The target, large ribosomal subunit protein uL11: MTSIVEALVPGGKANPGPPLGPALGPLGVNIKEVVEKINEKTRDYNGMQVPVKVIVDDKKNVEIEVGTPPTASLVMKELGIQKGSGNAGSEVVGNLTISQVAKVARMKKEDVLSYDLKAAMKEVMGSCVPMGVNVEGMKAKDCQKALDEGKFDDLLAGEAW

The starting design, a 72-residue minibinder: SDAFEEILREFRFMARYLAPEDLPEFMRLVQRFKDAYAVVDENPEDAEAYRRLGRAFMRVFRYFWEKLAENQ

Backbone model:
């Protein structure tokens, strides 16, 4: 019999308290060791919610599957990277480059039938719309049109992504 | 929309990491974000509404980042 515990954890910062501890306790596993394994596998997602599956077989062997964070979380991560050494005022609107949008789209590749990078990128830009986040200095919706018009085709054709 | 609800779920997840004394202001900023979104939803061609939405979003995000850094 295999037991599966699904949880959203802070990447790299899961802890043995709720919700993991109470969910894992009945399975008779070493909760601390499971949390350490989760944190090792999720450290690249530090600071964002990460879906994980903890798979426990009847011999108490534990396997961890790490899912891809929601698109909104990946966009927030990219925006956080841009804060750099410059002091932006509280009135700054978020902005992503087309390369950052492509990066997020590729991170979501397993969640879509993604032989069409432009379609995946438009989905990422669609998530930027309710955030009021710009792409390439324009409204995300306007950048979707620019992408469809081929404005970024040379950049997208360069490296295989 | 689905993307808007995803953002709200992310903000609720982020709230779990704030000190209790910081939570009321965070939730006020989230409410301002929700109010700004409603204006854009009703006025999709309004460029100023879009800019206000973007500022409201970034205020939630920056408040969180500032308080997280103070607690580290």

The site combined a helical surface of the target, including A72, M76, P130 and M131, with neighboring loops and a strand around L8. The binder had three helices and met it mainly with the first and third. All structures and binding outcomes here were computer predictions, not measurements.

Round 1 made R16→K, L53→V, R55→P and R62→M, and predicted affinity turned out far lower. In helix 3, L53 had rested against the target's P130, M131 and G132, while the shorter valine reached only P130. Proline probably strained that helix too. K16 found a salt bridge to the target's E6, but the binder shifted and M62 only grazed a target loop.

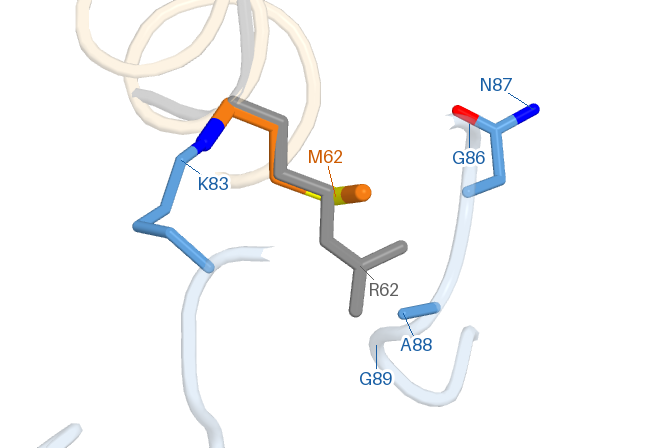
R62→M near the target's K83, A88 and G89, with the old binder overlaid on the new pose (old side chain gray, new orange, target blue). Dashes in these pictures mark polar contacts in a single prediction; the text counts only contacts that most of the models share.

With L53→E and R59→H in round 2, predicted binding went down sharply. Position 59 made no lasting contact either way. E53 kept only the target's P130, and the binder docked differently, perhaps because a charge suited this nonpolar patch poorly.

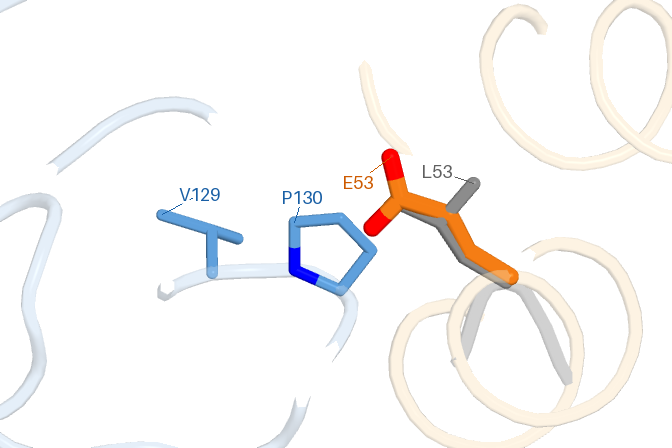
L53→E beside the target's V129 and P130, with the old binder overlaid.

When I7→Y and F33→Y were modeled in round 3, the complex was greatly destabilized. The tyrosines hydrogen-bonded to the target backbone, Y7 at S127 and Y33 at P130. But the binder moved, and its E10 lost a hydrogen bond to the target's S73. The added bulk may have displaced helix 1.

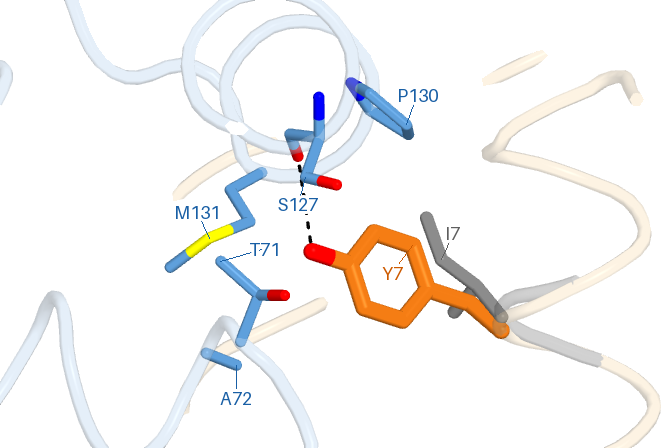
I7→Y among the target's A72, S127, P130 and M131, with the old binder overlaid.

Predicted affinity following Y37→F and W65→E in round 4 was higher, and both were carried forward. In helix 2, F37 lay against the target's P130 as tyrosine had. In helix 3, W65 had only brushed the target's K83, whereas glutamate formed a salt bridge with it. That charge pairing was a plausible cause, though it was not tested alone.

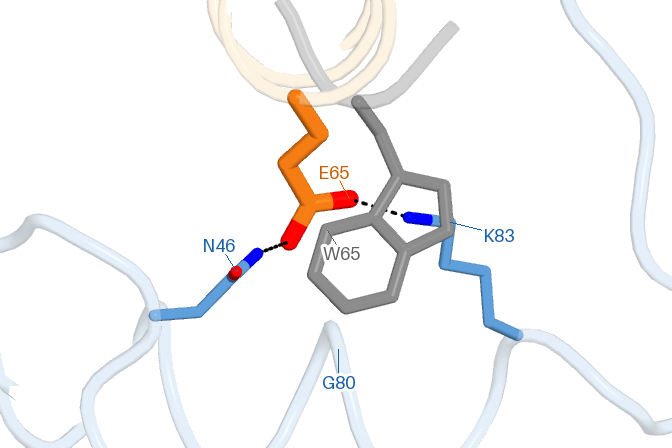
W65→E with the target's N46, G80 and K83.

Round 5 combined E6→R, F11→M, F13→L and L53→Y, and predicted binding fell steeply. Helix 1 gave up F11's contact with the target's M76 and F13's hold around the target's L8 and P10, suggesting that those rings helped seat it. The binder adopted another pose, with R6 paired to the target's E123 and Y53 touching only P130.

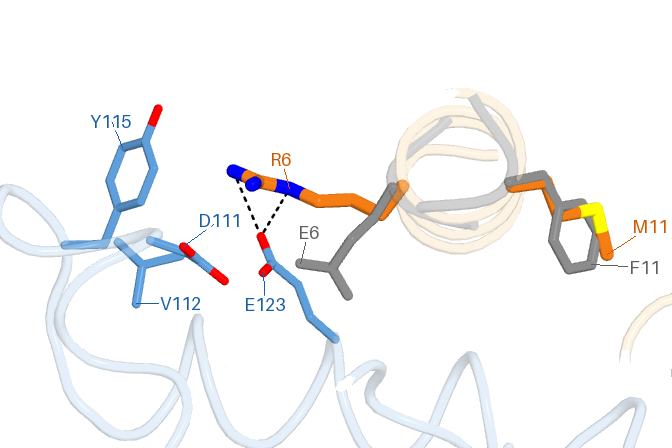
E6→R and F11→M with the target's D111, V112, Y115 and E123, with the old binder overlaid.

Modeling R55→E, R59→E, E65→I and L68→V in round 6 left the complex far less stable. No reliable pose emerged, so new contacts could not be read. Isoleucine could not have kept the salt bridge to the target's K83, and the new glutamates replaced arginines near the target's E91, possibly causing repulsion.

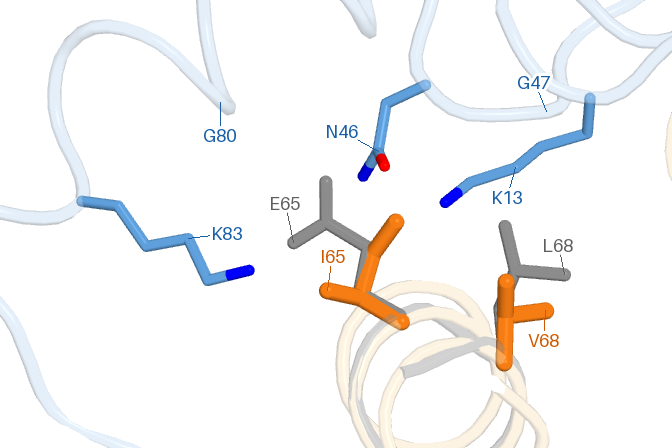
E65→I and L68→V laid onto the earlier pose, near the target's K13 and K83.

After F33→W and L68→E in round 7, predicted affinity came out higher, and both joined the baseline. F33 had scarcely reached the target, but tryptophan hydrogen-bonded to the backbone of its P130. E68 kept leucine's contact with the target's K13 and added a salt bridge. Either could have helped, though Y33 had bonded to the same backbone in round 3 without rescuing that design.

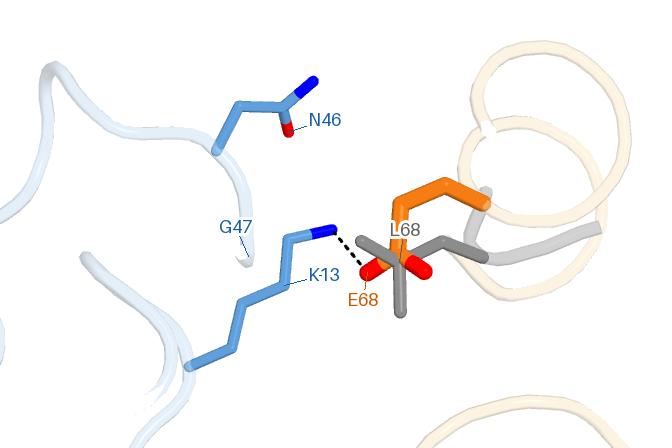
L68→E with the target's K13, N46 and G47.

With D46→S and E68→F in round 8, predicted binding went down. The loop residue S46 only skimmed the target's K139. F68 traded the K13 salt bridge for contact with the target's P10, and the binder shifted, losing E6's hydrogen bond to the target's A72. The new contacts apparently did not cover those losses.

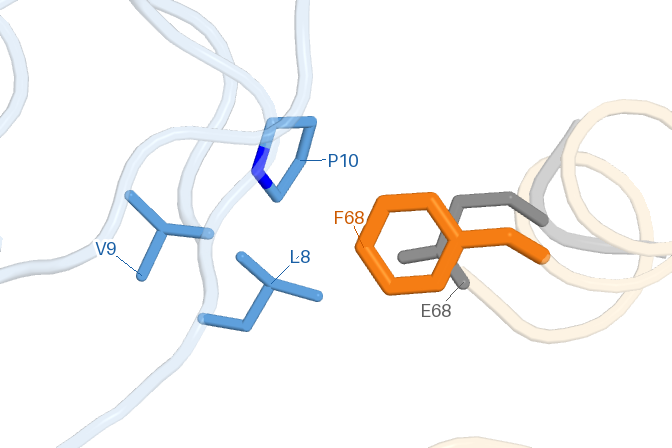
E68→F beside the target's L8, V9 and P10, with the old binder overlaid.

When round 9 modeled F4→M and F11→L, the complex was strongly destabilized. F4 had sat against the target's P130, which methionine hardly touched, and L11 lost the target's M76. The pose moved as well. Flat aromatic rings stack well on proline, which may be why a flexible chain was a poor substitute at position 4.

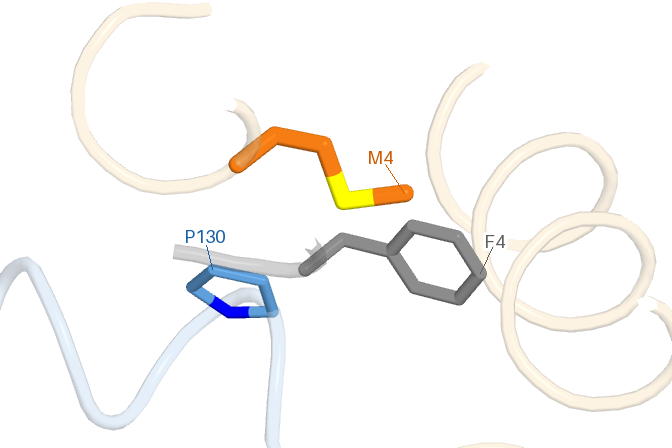
F4→M next to the target's P130.

Predicted affinity following F4→L, G54→N, E68→Y and Q72→K in round 10 was much lower. L4 also fell away from the target's P130, Y68 swapped the target's K13 for Q49, and K72 made no stable contact. N54 hydrogen-bonded to the target backbone at G94, M131 and G132, but nearby Y50 and M58 lost contacts, hinting at crowding where glycine had been.

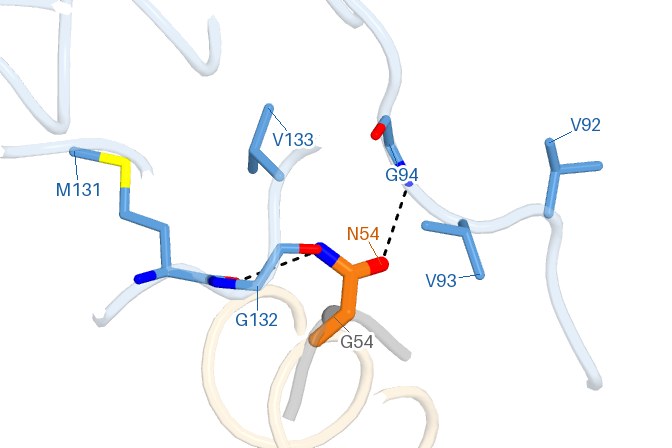
G54→N among the target's V93, G94, M131 and G132.

Round 11 brought E6→V, E10→S, Y50→L and L53→Y, and predicted binding dropped a long way. The model could not place the binder with confidence. In the baseline, E10 had hydrogen-bonded to the target's Q49 and S73, and Y50 to the backbone of its V133 and A140. Serine was probably too short for the first job, and leucine had no hydroxyl for the second.

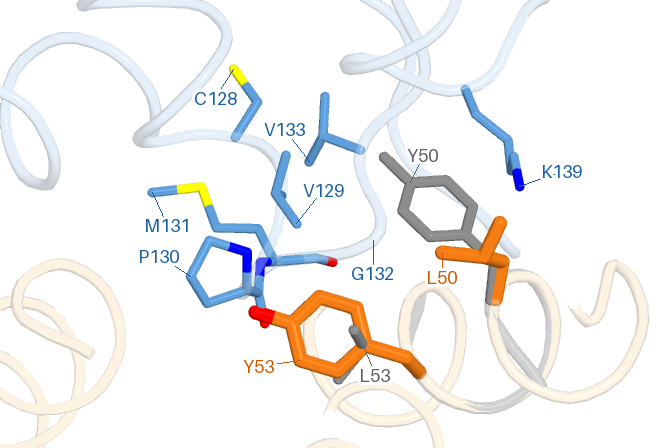
Y50→L and L53→Y laid onto the earlier pose, near the target's P130, G132, V133 and K139.

When A3→G, D41→Q, M58→L and E68→F were modeled in round 12, the complex was stabilized, and all four entered the baseline. The binder shifted, with G3 making a backbone-to-backbone hydrogen bond to the target's G126 and E6 a salt bridge to its K108. L58 moved from the target's V92–G94 loop to M76, while Q41 stayed clear of the interface.

F68 gave up the target's K13 but now spread over L8, V9, P10 and Q49. The same mutation had been part of a predicted loss in round 8, so its value seemed to depend on the accompanying changes and pose.

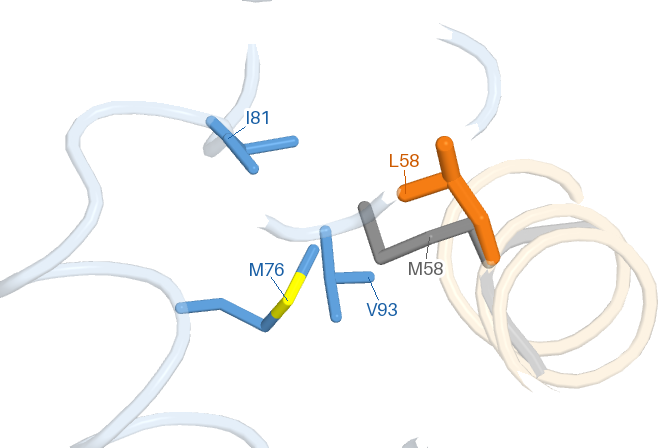
M58→L with the target's M76, I81 and V93, with the old binder overlaid.

Predicted affinity following E6→R and Y50→R in round 13 was about the same, so the baseline stayed. The arginines sat near like charges, the target's K108 and K139, and the binder's first residues lost their hold. New salt bridges, from R6 to the target's E123 and from the binder's E45 to K139, may have compensated.

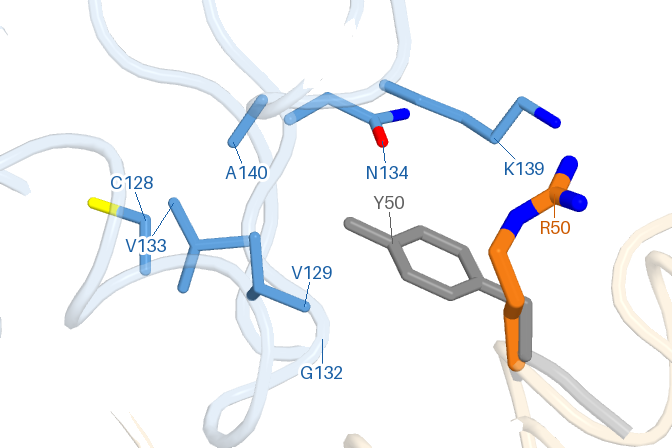
Y50→R near the target's G132, V133, N134 and K139.

With F13→M, Y17→I, F61→Y and Q72→G in round 14, predicted binding declined. In helix 1, M13 and I17 kept the target's L8 but lost P51 and A7, respectively. Y61 no longer touched the target's A72, and G72 let go of its P10. Thinner nonpolar contact was a likely cause, though no mutation could be singled out.

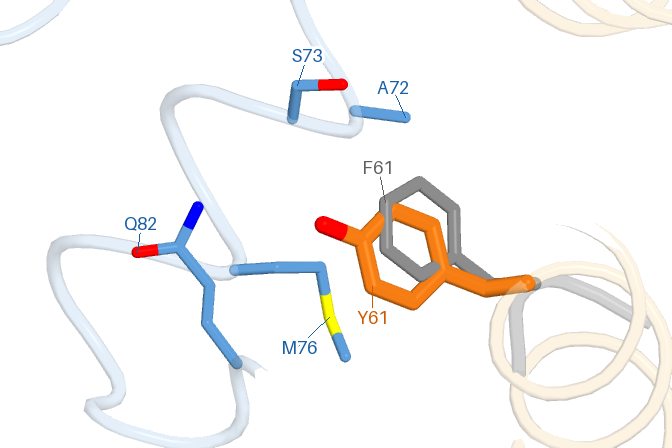
F61→Y beside the target's A72, S73, M76 and Q82.

Modeling Y50→Q and G54→V in round 15 destabilized the complex. Glutamine hydrogen-bonded to the target's G132 and N134 but lost tyrosine's contact with K139 and its bond to V133. V54 pressed against the target's G132, and further along helix 3, R55 and E65 lost contacts. Again, a side chain at 54 may have nudged the helix away.

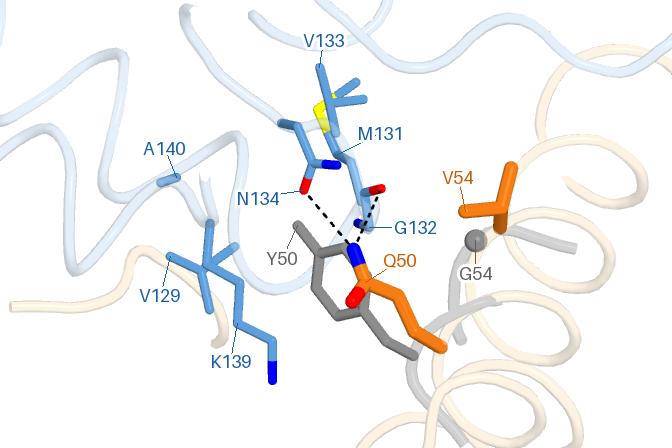
Y50→Q and G54→V near the target's G132, V133, N134 and K139.

After G3→I and F4→L in round 16, predicted affinity turned out far lower. I3 touched the target's P130 but lost glycine's backbone bond to G126, and L4 no longer held P130. The binder's S1 and D2 contacts and its salt bridge to the target's K108 also vanished, suggesting that the whole tip had loosened.

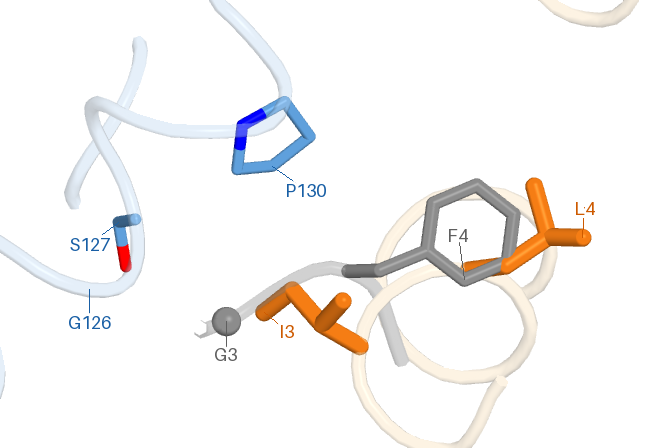
G3→I and F4→L with the target's G126, S127 and P130.

The best design overall came from round 12, with far stronger predicted binding than the start and a confidently modeled interface. Relative to the start, it carried A3→G, F33→W, Y37→F, D41→Q, M58→L, W65→E and L68→F.

Its sequence: SDGFEEILREFRFMARYLAPEDLPEFMRLVQRWKDAFAVVQENPEDAEAYRRLGRAFLRVFRYFEEKFAENQ

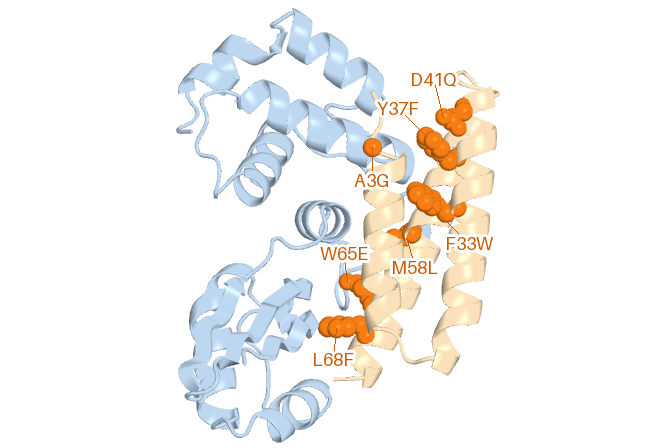
The final complex, with the target pale blue, the binder pale orange and the mutated side chains as orange spheres.

For this target, the predictions favored a nonpolar cradle around its P130, built from the binder's F4, I7, W33, F37 and L53, with W33 also bonding to the backbone. The binder's F57, L58 and F61 covered the target's M76, while aromatics at 13, 17, 64 and 68 lay over the strand around its L8.

Among polar contacts, the favored design placed E10 against the target's T71 and A72, E65 by its K83, and Y50 against the backbone of its V133. The binder's E6 paired with the target's K108, although arginines at 6 and 50 were tolerated together. Glycine appeared to suit positions 3 and 54, where the two chains came close.

Since mutations always came in groups, the warnings were inferences too. The predictions disfavored replacing the rings at 4, 11 or 13, making L53 smaller, charged or aromatic, adding bulk at 7 or 54, and gaining a hydrogen bond at the expense of the contacts around it.